Designing a minibinder for MIX23

The starting design is a 94-residue minibinder that lays its second and third helices, and the loop between them, against a helical surface of its target, protein MIX23 from Flustrina. No experimental measurements are used: structures and binding effects alike are computational predictions.

Target: MSASINPEKENQNVELCSDYMKFQDLLDRQRKNDDIIINLINSTIPSIESFRKETNIQEKCKEIKENLDKSHKAREEAIKKCISYHAENTERLRKAKDVSDSSNERQARKAFSNAQIKLRSLQSELGVEEIVQERTRKVLHERCRAFF

Starting design: SREERRLRRRAARKAREVAELVRGDPSLISAREAAEFLEELIREGDVEVDDLRLVARQVKRAARYGGLDNREFLRLMRRIEAILDDLEAARRAQ

Predicted starting complex, target first:
Amino acid sequence: MSASINPEKENQNVELCSDYMKFQDLLDRQRKNDDIIINLINSTIPSIESFRKETNIQEKCKEIKENLDKSHKAREEAIKKCISYHAENTERLRKAKDVSDSSNERQARKAFSNAQIKLRSLQSELGVEEIVQERTRKVLHERCRAFF
Amino acid sequence: SREERRLRRRAARKAREVAELVRGDPSLISAREAAEFLEELIREGDVEVDDLRLVARQVKRAARYGGLDNREFLRLMRRIEAILDDLEAARRAQ
Repeated sequence: MSASINPEKENQNVELCSDYMKFQDLLDRQRKNDDIIINLINSTIPSIESFRKETNIQEKCKEIKENLDKSHKAREEAIKKCISYHAENTERLRKAKDVSDSSNERQARKAFSNAQIKLRSLQSELGVEEIVQERTRKVLHERCRAFF
Repeated sequence: SREERRLRRRAARKAREVAELVRGDPSLISAREAAEFLEELIREGDVEVDDLRLVARQVKRAARYGGLDNREFLRLMRRIEAILDDLEAARRAQ
């Protein structure tokens, strides 16, 4: 345990990141919200350019962009936080594996391998996140490009 | 119990088949580490529900990038779900 641990920050990371499957489910749900935003764009912003010049359309485009930017930033930050959490957890488990005796070796090895898989999965989620965010932003840009 | 052991043996056979499919499919290459993990647990008789859920998550992730046909992906996920059902039934039978 670090001697300078910030208890509030560590509690946030534990609550968010310690249950890998729960975090992955949260991430999946939040990424589905991008599909909802795409539907909102398609249903409220006319595809015909002359209809997009109304003032209320400009306000809708700006509101959608602000909400999207906030959502995407929070999601990216959450992934990065959990990468750090699981990197620390993996290192602790590596050390425990390296010092385990024969009676505990199997359990320690299983725990370390499990942690490695989780960490590598989360690291790849940044690449997935970039793809998801770009798709959503492209739709918004195409419908709202006069206002950005 | 006898029923518990039977269900766990059935789950282990199905898990071995899933691990072989994942390891042999180029579109699932990023899930290969999880398949190797599963194979070791099968050899040691130590496969649990959470192990299978971890593998299933890696298969889902790999399919996004690897171009796995959607029908084949669903078939593979149904195989994993069948294993989970056997393990849960074995737990209830103990």

The binder's Phe37 and Leu54 rest against target Ile117 and its neighbours. Around them, acidic binder residues pair with target Arg109, Lys110 and Arg120, while binder Arg57 pairs with target Asp25 and Asp28. Each mutant is made from the best binder so far, called the template, and compared with it.

1. Q: How do tryptophan in place of Glu40, glutamine in place of Glu44 and leucine in place of Arg61 alter recognition of the target? A: Predicted recognition worsens, and no reliable pose emerges. Both glutamates' salt bridges to target Arg109 are removed, along with Arg61's hydrogen bond to target Ser124. Any of these losses could contribute.

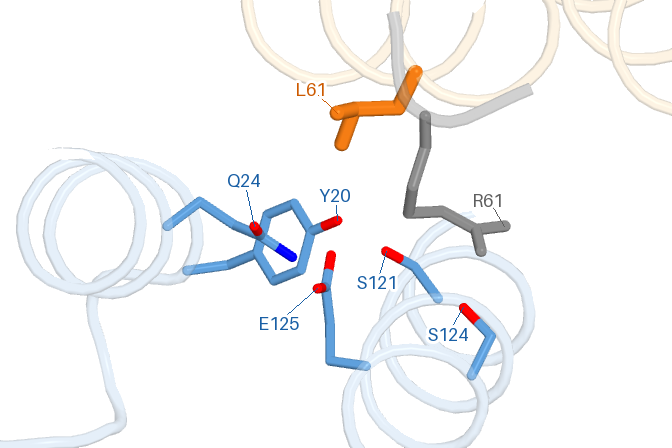
Leucine (orange) in place of Arg61 (gray), overlaid on the template's pose, with target residues including Ser124 and Glu125 in blue. Here and below, any dashes link polar atoms that lie close in one sampled model; the text goes by what most predictions agree on, which may be fewer bonds.

2. Q: Does methionine in place of Leu41 make the binder stick better? A: No, predicted binding stays roughly where it was. Either side chain leans from helix 2 against target Lys110, so the two greasy residues seem to do the same job. The template keeps leucine.

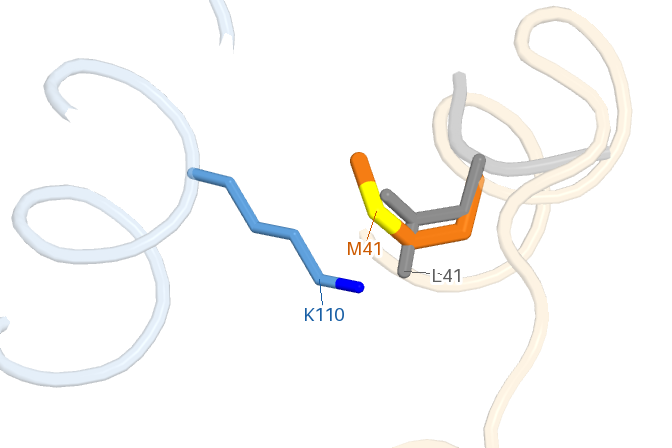
Methionine in place of Leu41, with target Lys110.

3. Q: Evaluate phenylalanine in place of Arg61: better binder, worse binder, or equivalent? A: A worse binder is predicted, with no dependable placement. From helix 3, arginine hydrogen-bonds to target Ser124 and lies against target Glu125. An uncharged ring probably suits this polar, acidic spot poorly.

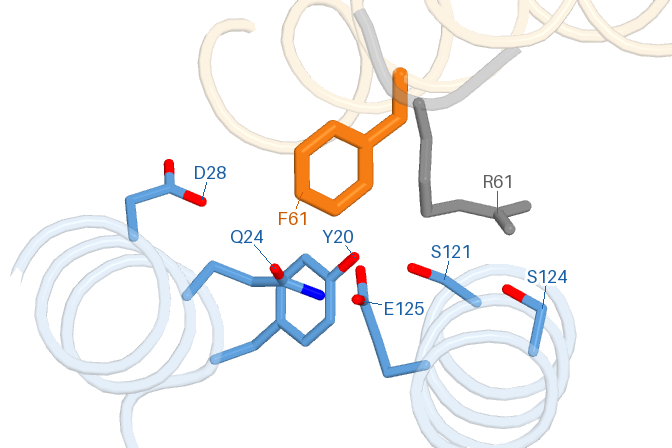
Phenylalanine in place of Arg61, overlaid on the template's pose, with target Ser124 and Glu125.

4. Q: Should I expect alanine in place of Leu54 to boost binding? A: No, expect a decline. Leu54, on helix 3, nestles against target Tyr20, Met21 and Ile117. With alanine the pose becomes uncertain, probably because a lone methyl group cannot cover this hydrophobic patch.

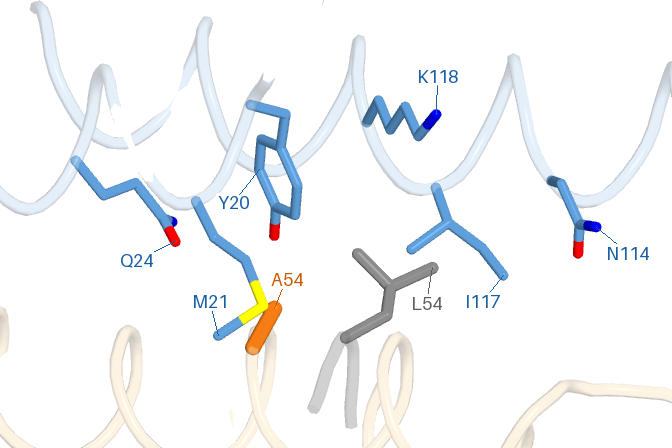
Alanine in place of Leu54, with target Tyr20, Met21 and Ile117.

5. Q: Do glutamate in place of Asp46, histidine in place of Arg53 and methionine in place of Tyr65 give better affinity than the template has? A: No, poorer predicted affinity, without a settled pose. In the template, loop residue Asp46 holds target Lys110 through both backbone and charge, Arg53 grazes target Met21, and Tyr65 covers target Val128. The three effects cannot be separated.

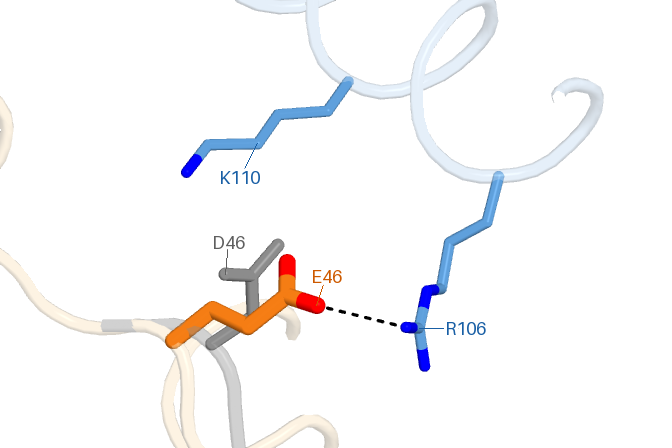
Glutamate in place of Asp46, with target Arg106 and Lys110.

6. Q: How do alanine in place of Asp51, tyrosine in place of Arg57 and leucine in place of Gln58 alter recognition? A: Modelled recognition worsens. Helix 3 gives up salt bridges to target Lys110, Asp25 and Asp28 and a hydrogen bond to target Tyr20. Losing so much polar pairing may explain why no convincing complex appears.

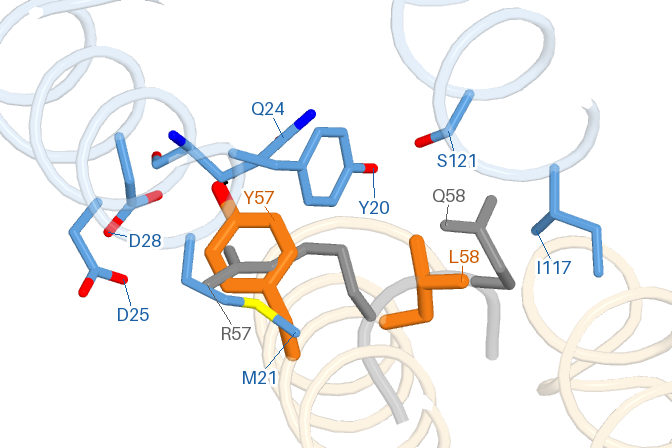
Tyrosine in place of Arg57 and leucine in place of Gln58, with target Tyr20, Asp25 and Asp28.

7. Q: In your view, does methionine in place of Gln58 make the binder stick better? A: No, predicted binding is worse, and the pose is unresolved. Methionine is similar in size but lacks the amide that hydrogen-bonds to target Tyr20, suggesting that bulk alone is insufficient here.

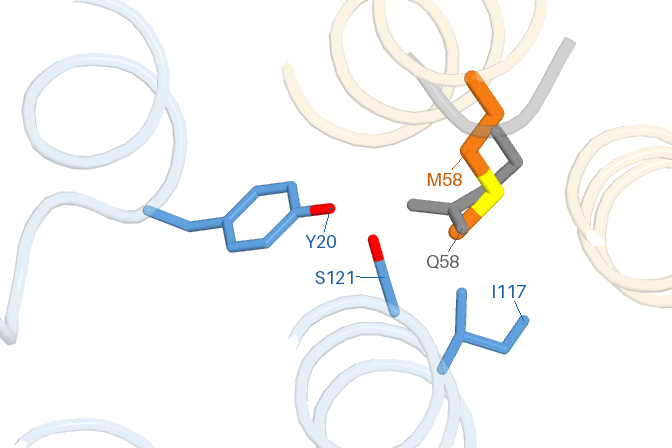
Methionine in place of Gln58, with target Tyr20, Ile117 and Ser121.

8. Q: Evaluate isoleucine in place of Glu48: better, worse, or equivalent? A: A worse binder is predicted, with no clear docking position. This loop glutamate only brushes target Lys110, so direct contact explains little. Its charge may attract the lysine from a distance.

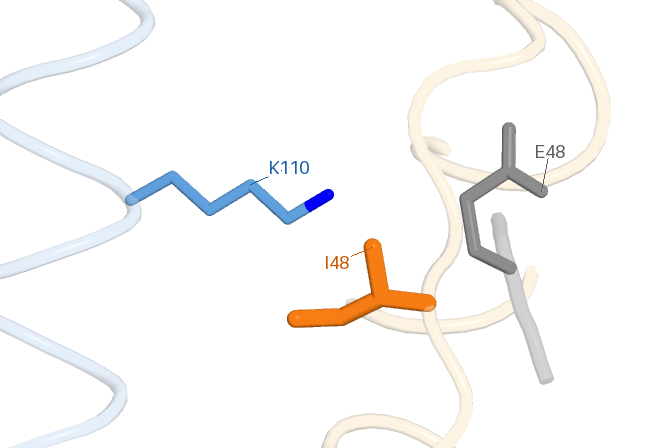
Isoleucine in place of Glu48, overlaid on the template's pose, with target Lys110.

9. Q: Should I expect valine in place of Arg53 to boost binding? A: No, expect a decline. Arginine's glancing contact with target Met21 does not explain the mutant's uncertain pose. Valine branches close to the backbone and may destabilise helix 3.

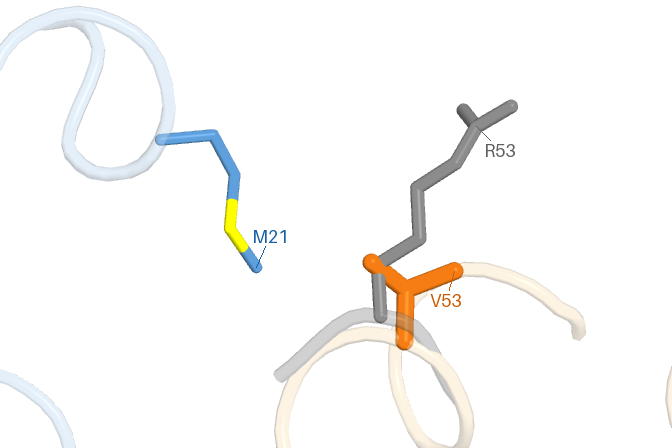
Valine in place of Arg53, with target Met21.

10. Q: Do phenylalanine in place of Glu33, valine in place of Arg64 and phenylalanine in place of Tyr65 improve on the template's affinity? A: No, computed affinity is poorer, and placement is unreliable. The swaps remove Glu33's salt bridge to target Arg120, a positive charge near target Asp28, and the hydroxyl of the ring lying on target Val128. None can be blamed alone.

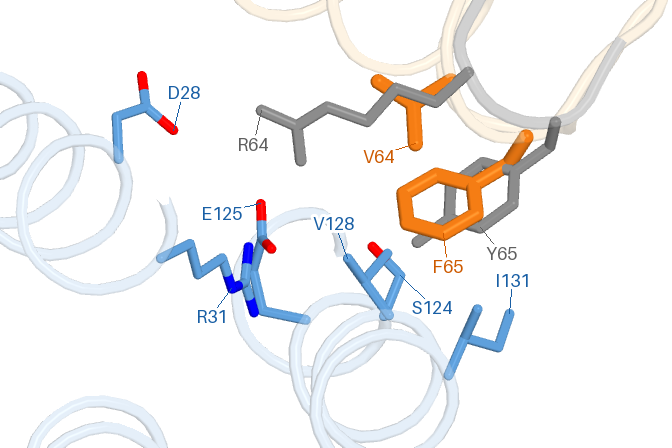
Valine in place of Arg64 and phenylalanine in place of Tyr65, overlaid on the template's pose, with target Asp28, Arg31 and Val128.

11. Q: How does histidine in place of Glu40 alter recognition? A: Predicted recognition worsens. Histidine cannot supply the negative charge that links this helix 2 position to target Arg109, which may be why no firm pose is found.

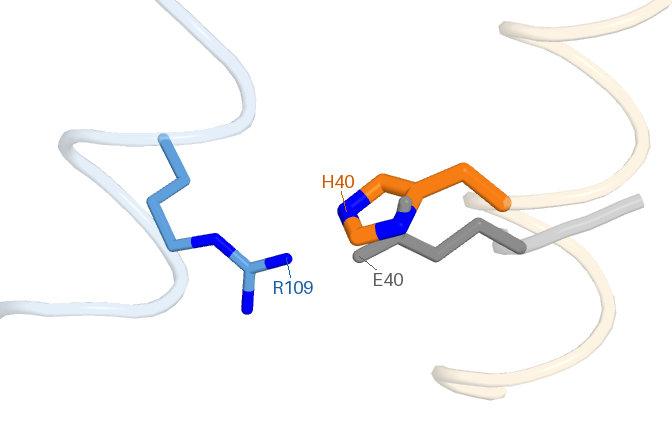
Histidine in place of Glu40, with target Arg109.

12. Q: Do methionine in place of Leu54, asparagine in place of Gln58 and glutamate in place of Tyr65 make the binder stick better? A: No, modelled binding is worse, with an ill-defined pose. The swaps reshape the side chain on the hydrophobic patch, shorten the amide reaching target Tyr20, and put charge where a ring meets target Val128. Each is a possible cause.

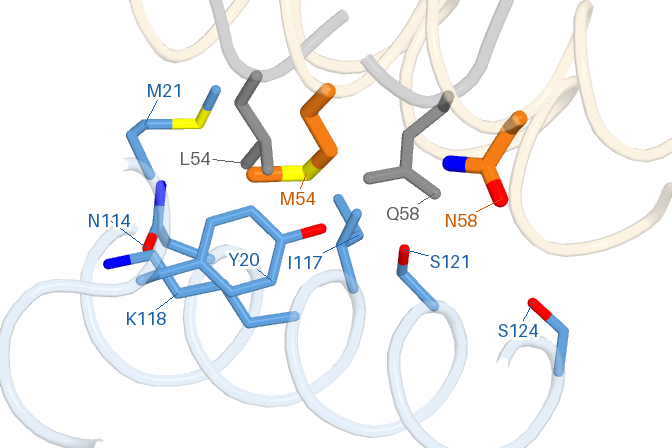
Methionine in place of Leu54 and asparagine in place of Gln58, with target Tyr20, Met21 and Ile117.

13. Q: Evaluate tryptophan in place of Glu44: better, worse, or equivalent? A: A far better binder is predicted. Glutamate, on helix 2, touches target Arg106 and forms a salt bridge with target Arg109. Tryptophan lies against both arginines and adds a backbone hydrogen bond to Arg106, and its broad ring plausibly suits their long, flat-tipped side chains. Elsewhere, binder Arg57 gains packing and a hydrogen bond with target Met21 but loses its bridge to target Asp28. This mutant becomes the template.

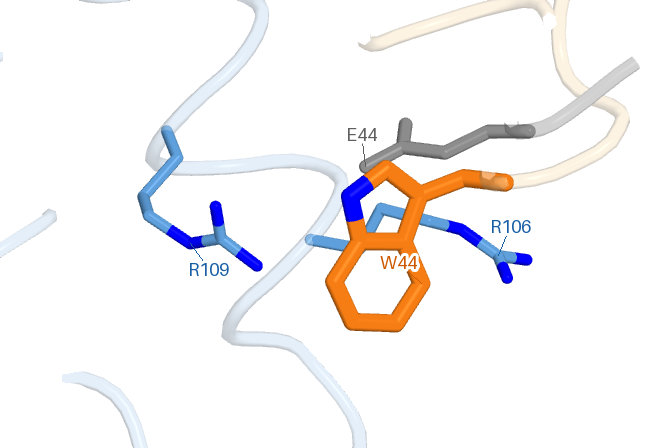
Tryptophan in place of Glu44, with target Arg106 and Arg109.

14. Q: Should I expect arginine in place of Leu68 to boost binding? A: No, expect a steep decline, with no trustworthy pose. This loop leucine has no lasting contact with the target, so the interface offers no explanation. It may support the binder's own fold.

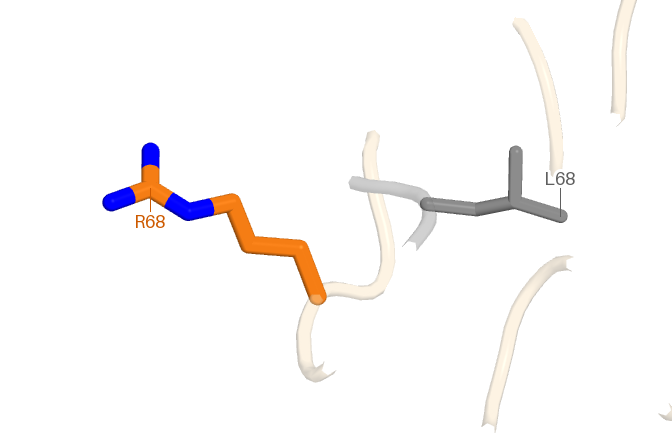
Arginine in place of Leu68, overlaid on the template's pose.

15. Q: Do phenylalanine in place of Glu40, arginine in place of Leu54 and asparagine in place of Gln58 give better affinity than the template has? A: No, far poorer predicted affinity, and the docking is doubtful. The bridge to target Arg109 goes, a charge replaces the leucine on target Tyr20, Met21 and Ile117, and the amide reaching Tyr20 shortens. All three may contribute.

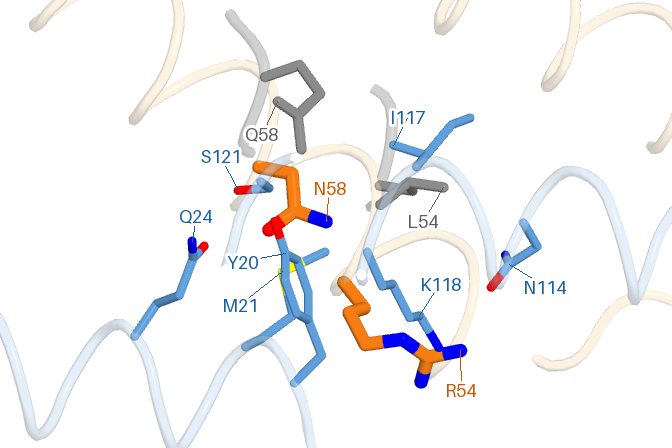
Arginine in place of Leu54 and asparagine in place of Gln58, overlaid on the template's pose, with target Tyr20, Met21 and Ile117.

16. Q: How do tyrosine in place of Glu40, lysine in place of Arg57 and aspartate in place of Arg61 alter recognition? A: Computed recognition worsens greatly, leaving no definite pose. Tyrosine forfeits the bridge to target Arg109, and lysine may miss arginine's hydrogen bonds to target Met21 and Gln24. Aspartate could repel target Glu125, Arg61's salt-bridge partner in this template.

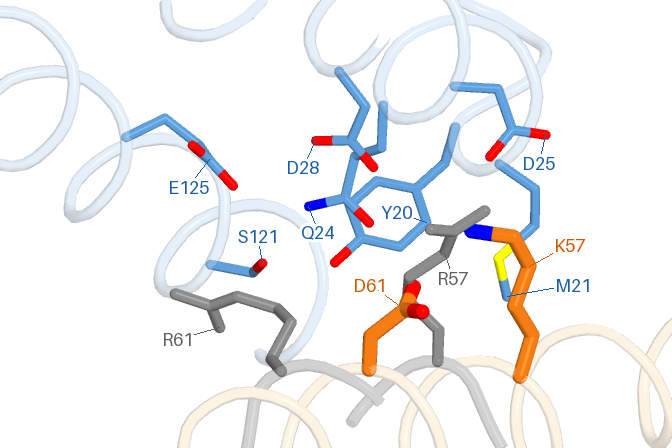
Lysine in place of Arg57 and aspartate in place of Arg61, overlaid on the template's pose, with target Gln24, Asp25 and Glu125.

17. Q: Does isoleucine in place of Val59 make the binder stick better? A: Yes, predicted binding improves. Neither residue steadily touches the target, so the extra bulk may act by adjusting how helix 3 sits. Binder Glu33 gains contact with target Ile117 and binder Arg57 regains its bridge to target Asp28, while some contacts with target Tyr20 and Met21 disappear. Ile59 joins Trp44 in the template.

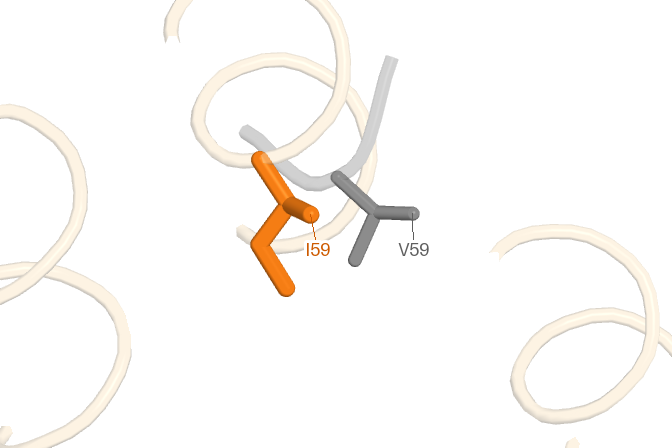
Isoleucine in place of Val59.

18. Q: Evaluate glutamate in place of Arg5, leucine in place of Arg8 and methionine in place of Ala34: better, worse, or equivalent? A: A far better binder is predicted. The two helix 1 positions make no steady target contact before or after. On helix 2, Ala34 only skims target Ile117, whereas the longer methionine reaches target Arg120 and Ser124. The pose shifts: binder Phe37 leaves target Lys110 for Arg120, binder Leu41 meets target Ile117, binder Asp46 pairs with target Arg109, and binder Glu33 loses packing. Met34 may drive this, but no mutant isolates it. All three swaps are kept.

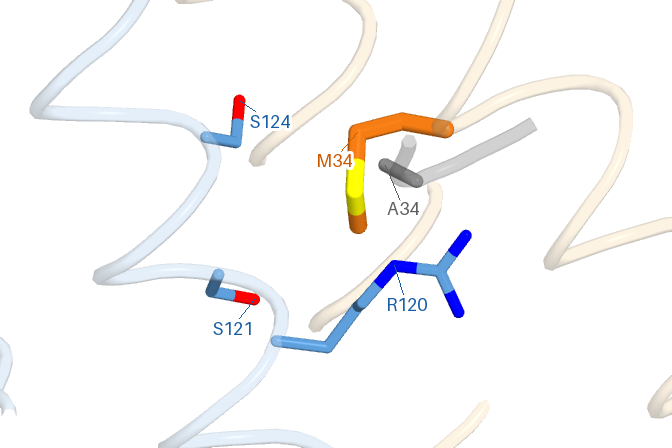
Methionine in place of Ala34, with the old binder overlaid on the new pose beside target Arg120, Ser121 and Ser124.

The best design carries Glu5, Leu8, Met34, Trp44 and Ile59, and is predicted to bind far better than the start, through a well-defined interface.

Final design: SREEERLLRRAARKAREVAELVRGDPSLISAREMAEFLEELIRWGDVEVDDLRLVARQIKRAARYGGLDNREFLRLMRRIEAILDDLEAARRAQ

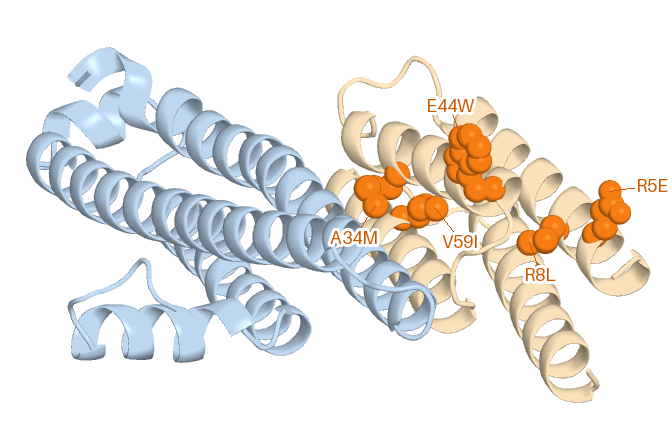
The final complex, with the target pale blue, the binder pale orange and side chains differing from the start as orange spheres.

The predictions favor a hydrophobic centre: binder Met34, Phe37, Leu41 and Val55 over the target's Ile117 and Arg120 region, and Leu54 on target Tyr20. Further along helix 3, Tyr65 lays its ring against target Arg31, Val128 and Val132. Tryptophan at binder position 44 and isoleucine at 59 each help when introduced, although neither is among the final pose's main contacts.

Around this centre, the predictions favor matched polar groups. The binder's acidic Asp46 and Glu48 pair with target Arg109 and Lys110, its Arg61 and Arg64 pair with target Asp28, and Arg61 also reaches target Glu125. Binder Asp51 hydrogen-bonds to target Asn114, Arg57 to target Gln24, and Gln58 to target Gln24, Ser124 and Glu125. The single swaps argue against shrinking binder Leu54, removing Glu40's charge, or making Glu48, Gln58 or Arg61 hydrophobic. Even positions with little target contact need care, since valine at binder position 53 and arginine at 68 both weaken predicted binding.